The target was EIIBC-Fru from the Terrabacteria group, part of a bacterial fructose uptake system. The sequence used may cover only one domain.

Target: MKVVAVTSCATGIAHTYMAAEAIMKVCKERGYKCKVEKQGALGLEDKLRDRDIKEADLIVFANDVGLTKAERFEPYKDKIFQTKPHEVIKDPNIIFSGK

Starting binder: SRRLLRFLELLLSELQAMPNATPKELDRLFEEMEKEAIRMGVSKTDRDIVFGAVKSYHREQVKLQRAGELNLSKRQFVQQLIQFVRQIIAFVRQ

Here is the predicted structure of the unmutated complex.
């Protein structure tokens, strides 16, 4: 199973990074492949390629601000799980609640 | 948790004592701080997510500096990391 995610937090860059680590941790525990794009003050970090998005079985948005280049995900709306950075930091297993 | 907060305050103190540390010296500090976090009883979840975020941020700054997308002095580099740790401490205190 392949998971991709985008994290972005208005509160600060630390929350963006913690959310990314939380998602990667729960994917690793399940043996899933995972790539997380972080959006923030340093720009787009670990930017997802179109192929990454197309091949994903699950797409996670962990954001409390609008995402940069969100149109990339429009064809795949049915795969998107929408959450907030602090929620996924608190309990990253919520990203699998629809499965 | 109180253990996580103590660890983060120790990490902040160690960084403040090394204002001109190179990326390699910071890598060595993080290796020692992982051992110290274990000794202090910081949970694996907190080490993976919270301390993991610190290490990931450091790695990205190194990557951007090497690529020429940051242009920070040694002091500025360490200062950015200190600011990141302070944000985490503020979050944990909530």
């Amino acid at each position: 199973m392949k998971v991709v995610a985008v994290t972005s937090c208005a509160t600060g860059i630390a929350h963006t990074y913690m959310a990314a680590e939380a998602i990667m941790k729960v994917c690793k525990e399940r043996g899933y492949k995972c790539k997380v794009e972080k959006q923030g003050a340093l720009g787009l970090e670990d930017k997802l390629r179109d192929r990454d998005i197309k091949e994903a079985d699950l797409i996670v948005f962990a954001n409390d601000v609008g995402l940069t280049k969100a149109e990339r995900f429009e064809p795949y709306k049915d795969k998107i799980f929408q959450t907030k950075p602090h929620e996924v930091i608190k309990d990253p297993n919520i990203i699998f609640s629809g499965k | 948790s109180r253990r996580l907060l103590r660890f983060l305050e120790l990490l902040l103190s160690e960084l403040q004592a090394m204002p001109n540390a190179t990326p390699k010296e910071l890598d060595r500090l993080f290796e020692e701080m992982e051992k110290e976090a274990i000794r202090m009883g910081v949970s694996k979840t907190d080490r993976d997510i919270v301390f993991g975020a610190v290490k990931s941020y450091h790695r990205e700054q190194v990557k951007l500096q090497r690529a020429g997308e940051l242009n920070l002095s040694k002091r500025q580099f360490v200062q950015q990391l200190i600011q990141f740790v302070r944000q985490i401490i503020a979050f944990v205190r909530q």

The site ran along a helical stretch of the target bearing I13, A14, H15, Y17, M18, E21, A22 and K25, flanked by H86 and I89 and by a loop carrying L42 and E45. The binder met it with helices 3 and 4. Every structure and outcome here was computed, and none was measured. Each round made substitutions in the best binder so far, called the template.

## Round 1: F84V

Binder F84, in helix 4, lay against target I13, A14 and Y17. In summary, the predicted direction of binding for F84V was downward. Valine reached only I13 and was probably too small to fill the space. The starting binder remained the template.

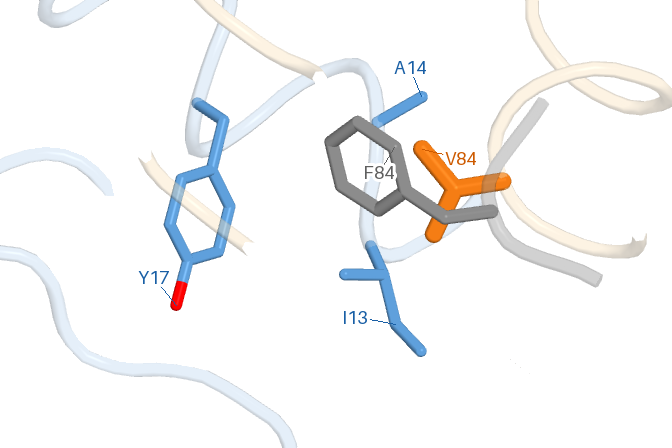
F84V near target I13, A14 and Y17, with the old side chain gray, the new one orange and target residues blue. Throughout, dashed lines are the polar contacts of just the one model drawn; only those that persist from model to model count as bonds in the text.

## Round 2: E60Q

Binder E60, in helix 3, touched target Y17 and sat near the acidic E45 and D46. Basically, E60Q pushed predicted binding upward. Glutamine settled against target E45, and binder F91 gained contact with target H86. Removing a negative charge beside an acidic loop likely relieved repulsion. E60Q entered the template.

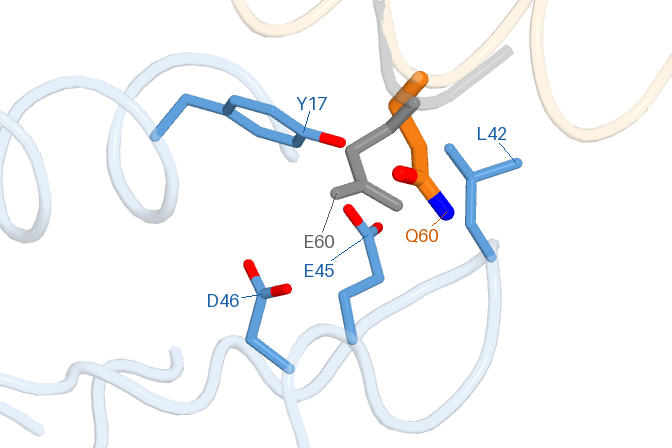
E60Q with target Y17, L42, E45 and D46.

## Round 3: T45W, G52H, F91L

Binder T45 touched target K25, G52 grazed target E21, and F91 lay across target H15, M18, H86 and I89. Against the template, this set likely lost on computed binding and was dropped. W45 added target P92 and H52 leaned on target E21, but L91 kept only target H15. Losing the broad aromatic ring may have outweighed the additions, though F91L was not tested alone.

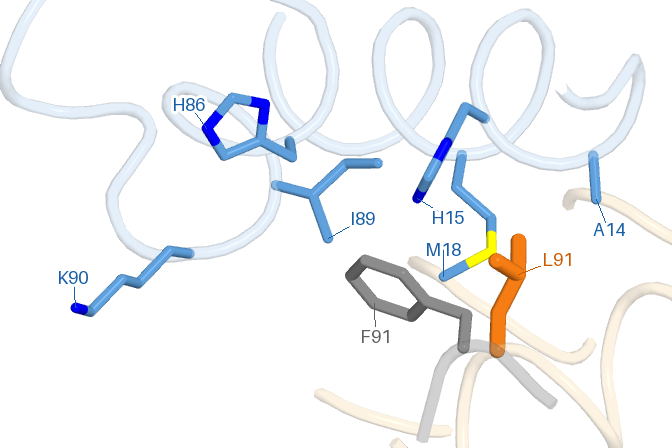
F91L among target H15, M18, H86 and I89.

## Round 4: S56R, Y57F, Q87F

Binder S56 touched target Y17, Y57 spanned target I13, Y17 and L42, and Q87 hydrogen-bonded to the target backbone at I13 and A14. The predicted direction of binding was sharply downward, so the template stood.

R56 formed a salt bridge with target E21 but approached the positive K38. F57 kept the tyrosine's partners, while F87 only grazed target A14. The lost backbone hydrogen bonds and the new repulsion were both plausible costs.

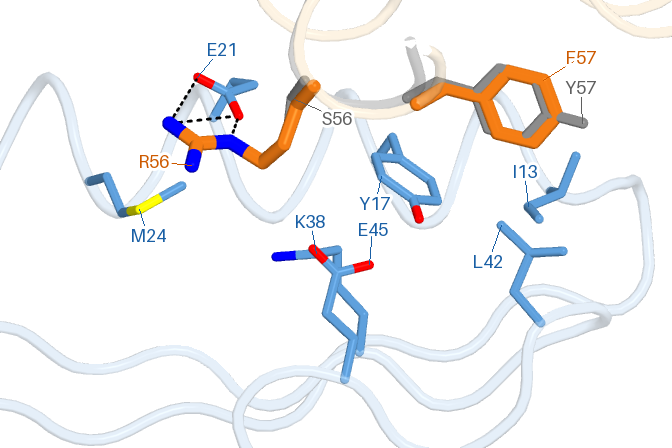
S56R and Y57F with target I13, Y17, E21, K38 and L42.

## Round 5: I49Y, I88T, F91P

Binder I49 rested on target M18, A22 and K25. Binder I88 also met M18, as did F91 within its wider patch. Basically, the substitutions pushed modelled binding far downward and were discarded. The binder could not be placed reliably, leaving no contacts to interpret. Crowding by tyrosine, lost hydrophobic surface and distortion of helix 4 by proline were all possible causes.

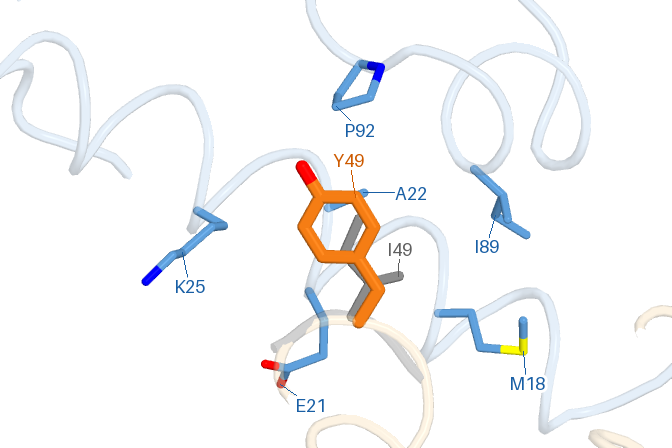
I49Y with target M18, A22, K25 and I89.

## Round 6: I49Y, S56L, Q87G

Binder I49 sat against target M18, A22 and K25, S56 met target Y17, and Q87 bonded to the target backbone. Against the template, this set was predicted to lose heavily on binding and was not kept. Again the binder's placement was uncertain. The recurrence of I49Y suggested that tyrosine fitted poorly, but glycine also removed a hydrogen-bonding side chain and could have loosened helix 4.

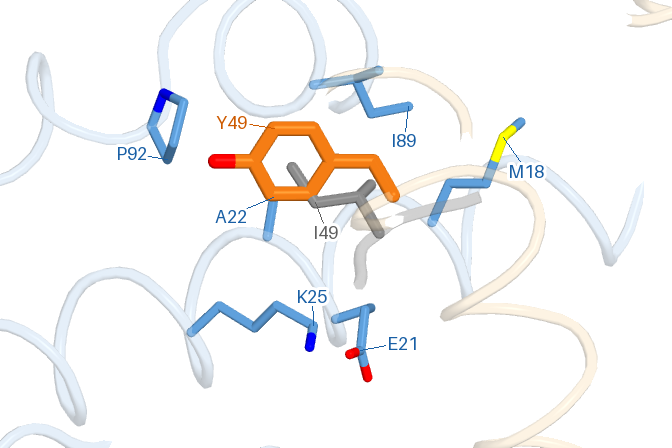
I49Y beside target M18, E21, A22 and K25.

## Round 7: D48L, Q60I, F91P

Binder D48 formed a salt bridge with target K25, Q60 touched target E45, and F91 covered target H15, M18, H86 and I89. In summary, computed binding went steeply downward, and the template was unchanged.

I60 reached target Y17, K38, L42 and E45. However, L48 could not pair with the lysine's charge, and P91 had no lasting contact with the target. Those losses, perhaps with a distorted helix, probably outweighed the added contacts.

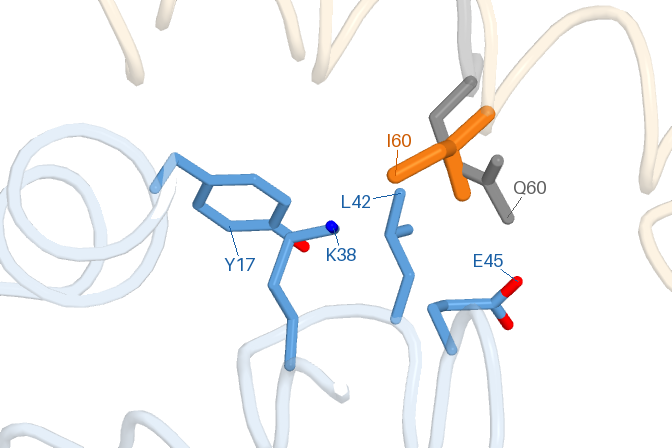
Q60I with target Y17, K38, L42 and E45.

## Round 8: Q61L, F84I, Q87E

Binder Q61 only brushed target L42, F84 touched target I13, A14 and Y17, and Q87 bonded to the backbone of target I13 and A14. Basically, the set pushed predicted binding upward, and all three substitutions joined the template.

L61 made firmer hydrophobic contact with target L42. I84 gave up target Y17 but, unlike valine, retained A14. E87 kept the backbone hydrogen bonds and touched target G12 and I13. A carboxylate may suit the exposed backbone amides at the start of a helix, though no single substitution could be credited.

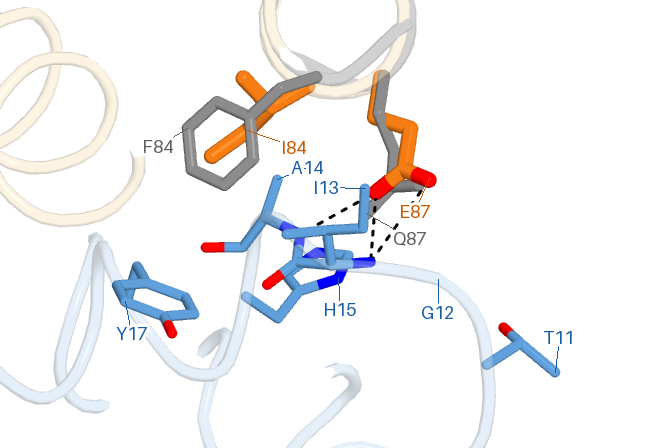
Q87E and F84I with target G12, I13, A14 and Y17.

## Round 9: Y57R

Binder Y57 bridged target I13, Y17 and L42. Against the template, Y57R likely lost on modelled binding and was set aside. Arginine kept I13 and Y17, but target L42 slipped away from it and from binder Q60 and L61. A flat aromatic ring seemed better suited to spanning the target's helix and loop than a flexible, charged chain.

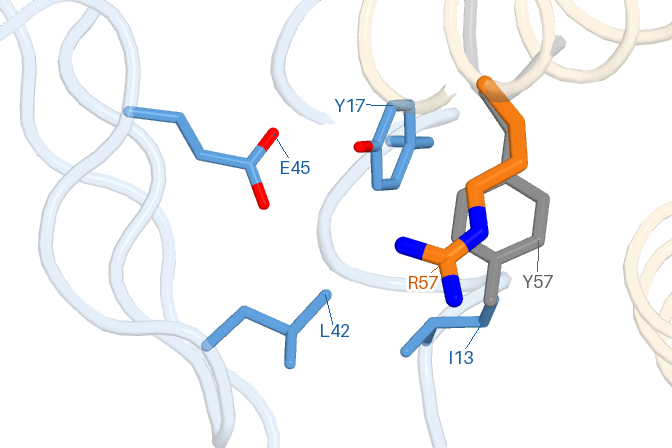
Y57R with target I13, Y17, L42 and E45.

## Round 10: V50F, Q60R, L61M

Binder V50 by now only grazed target M18, Q60 touched target L42 and E45, and L61 also met L42. The predicted direction of binding was upward, and this design became the template.

F50 reached target M18 and I89. R60 formed a salt bridge with target E45 and hydrogen-bonded to the target backbone at L42 and L44, while M61 stayed on L42. Binder E87 also gained a hydrogen bond to target T11. Fuller hydrophobic cover and complementary charge could each have helped.

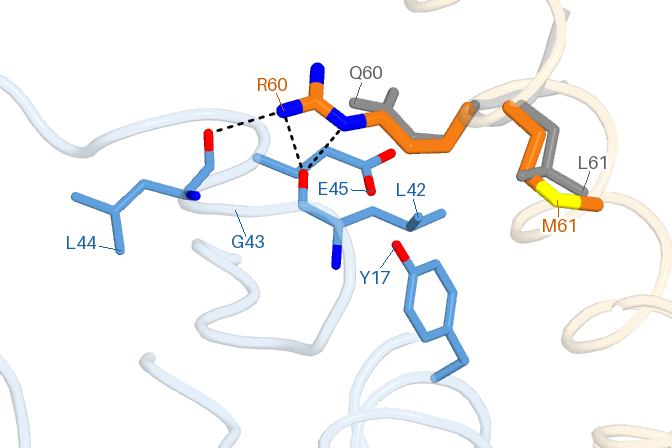
Q60R and L61M with target L42, G43, L44 and E45.

## Round 11: F50D, I88L, F91E

Binder F50, I88 and F91 surrounded target M18, and both rings also touched target I89. Basically, the set drove computed binding far downward and was rejected. L88 still met target M18, but D50 hardly reached it, and E91 kept only target H15, now with a hydrogen bond. Carboxylates were probably costly to bury against this largely nonpolar patch.

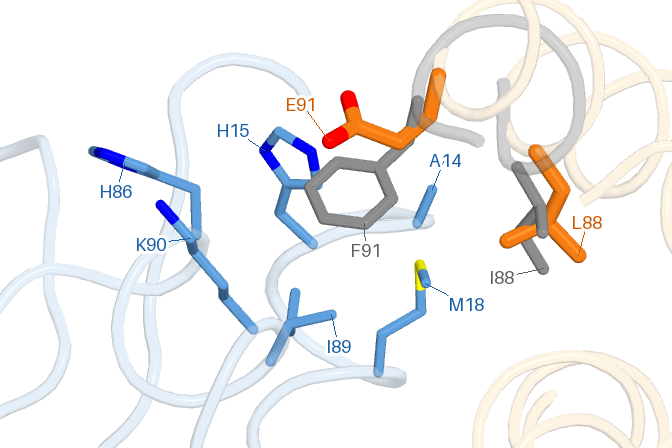
F91E and I88L with target H15, M18, H86 and I89.

## Round 12: T45D, I49K, I84Y

Binder T45 touched target K25, I49 sat on target M18 and A22, and I84 met target I13 and A14. Against the template, the set was predicted to lose on binding by a wide margin and was dropped.

D45 came near the like-charged target E29. K49 left target M18 and hydrogen-bonded to the target backbone at I89. Y84 added target Y17, while binder E87 lost its bond to target T11. Repulsion and a charge in a hydrophobic position were likely contributors.

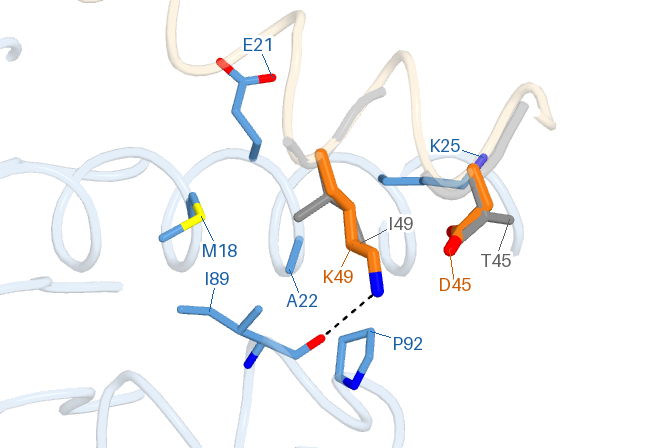
I49K and T45D with target M18, A22, K25 and I89.

## Round 13: I49V, A53M, I88F

Binder I49, A53 and I88 all touched target M18, with I49 also on target A22 and A53 on target Y17. In summary, modelled binding went sharply downward, and the template stood.

V49 merely brushed target E21 and K25. M53 and F88 found no new partners, and binder F50 lost target M18 and I89. The larger side chains may have propped the surfaces apart while valine left a gap.

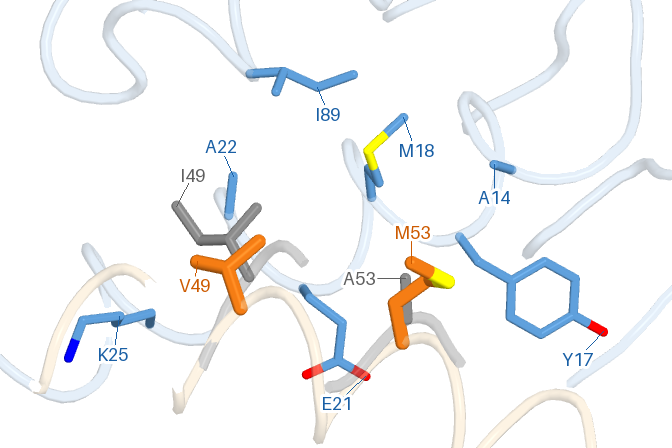
A53M and I49V with target Y17, M18, E21, A22 and K25.

## Round 14: A67K

Binder A67, in helix 3, had no persistent contact with the target. Basically, A67K left predicted binding about where it was. Lysine found no stable partner either, presumably because the position lay outside the interface. It was not carried forward.

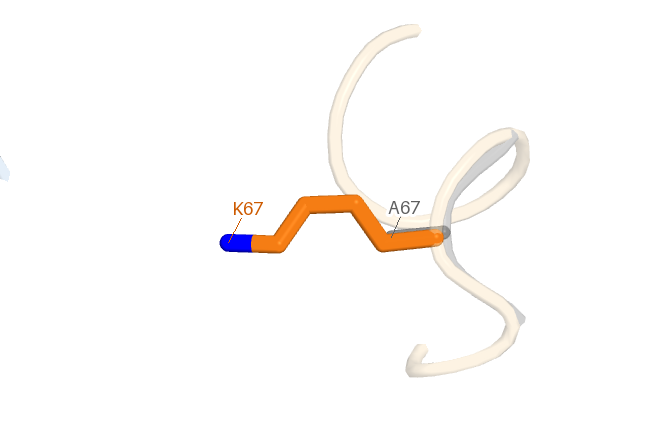
A67K, with no target residue close enough to be drawn.

## Round 15: Y57I, R60Y, L64F

Binder Y57 spanned target I13, Y17 and L42, R60 engaged target E45 and the loop backbone, and L64 touched target L42. Against the template, the set likely lost on computed binding and was not kept.

I57 retained only target Y17. Y60 traded the arginine's polar contacts for hydrogen bonds to target K38 and D46. F64 added target E45, which also formed a salt bridge with binder K63. Reduced cover at position 57 was a plausible cost, consistent with round 9.

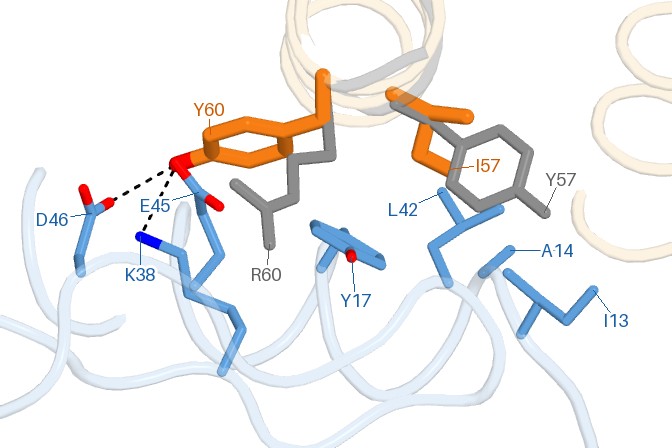
R60Y and Y57I with target I13, Y17, K38, L42, E45 and D46.

## Round 16: E31K, Y57F, A90E

Binder E31 in helix 2 and A90 in helix 4 had no lasting target contacts, whereas Y57 touched target I13, Y17 and L42. Predicted binding showed no clear direction, so the template stayed. K31 and E90 remained unengaged, and F57 kept the same partners, suggesting that the ring mattered more than its hydroxyl.

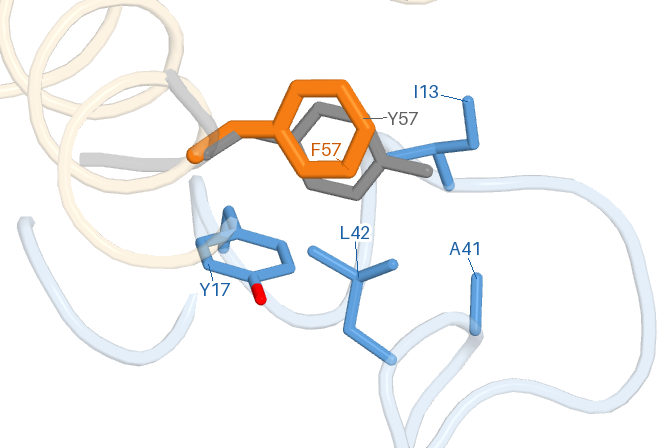
Y57F with target I13, Y17, A41 and L42.

## Round 17: Y57F, R59K, R60Q

Binder Y57 lay on target I13, Y17 and L42, R59 had no regular partner, and R60 bonded to target E45 and the loop backbone. Basically, the set moved modelled binding neither way and was not adopted.

F57 preserved the ring contacts, and K59 stayed free. Q60 touched target L42 and E45 without the salt bridge or hydrogen bonds. Those bonds apparently added little, hinting that the gain in round 10 owed more to F50 or M61.

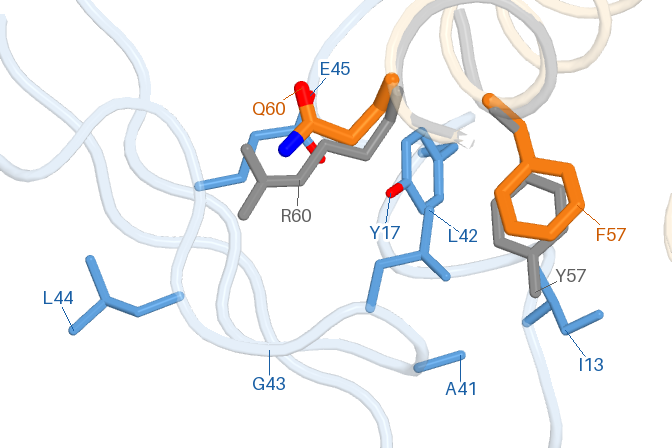
R60Q and Y57F with target I13, Y17, L42, L44 and E45.

## Round 18: I49D

Binder I49 rested on target M18 and A22. Against the template, I49D was predicted to lose heavily on binding and was discarded. Aspartate kept only A22. It likely both removed hydrophobic cover from target M18 and placed a charge where water had little access.

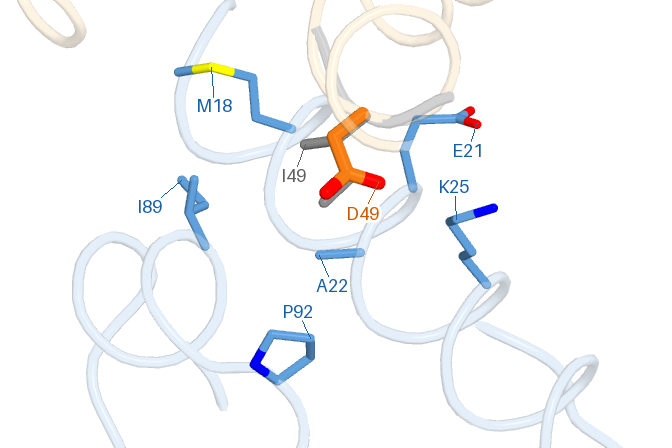
I49D with target M18, E21, A22 and K25.

## The resulting binder

The best design came from round 10 and differed from the start by V50F, E60R, Q61M, F84I and Q87E. Its predicted binding was far better than the starting binder's, and its interface was modelled with confidence.

Final binder: SRRLLRFLELLLSELQAMPNATPKELDRLFEEMEKEAIRMGVSKTDRDIFFGAVKSYHRRMVKLQRAGELNLSKRQFVQQLIQIVREIIAFVRQ

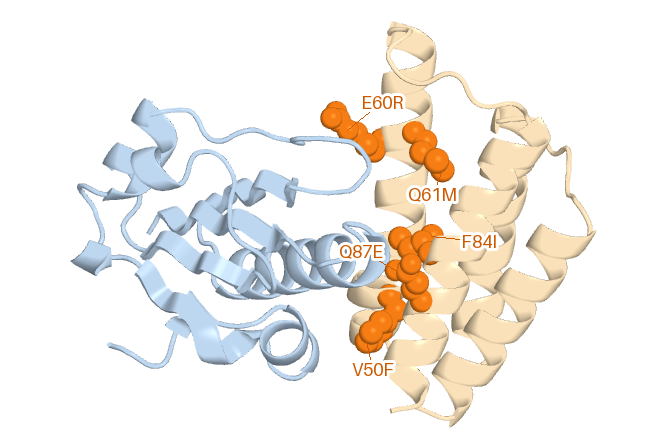
The final complex, with the target pale blue, the binder pale orange and side chains that differ from the start as orange spheres.

The predictions favored a closely fitted hydrophobic cluster around target M18 and I89, made of binder I49, F50, A53, I88 and F91. The evidence was most direct for I49, since the others changed only in combination. They also favored an aromatic ring at binder position 57, spanning target I13, Y17 and L42, and a nonpolar residue larger than valine at position 84. Leucine or methionine at position 61 covered target L42 in the improved designs.

At the polar edges, the predictions favored glutamine or arginine at binder position 60, beside target E45. The better designs also kept glutamine or glutamate at position 87, facing the target backbone at I13 and A14, and binder D48 paired with target K25. The changes to avoid were an acid at position 60 and a charge at position 49. On the less direct evidence of combined substitutions, so were charges elsewhere in the hydrophobic cluster, extra bulk at positions 49, 53 or 88, and loss of the ring at position 91.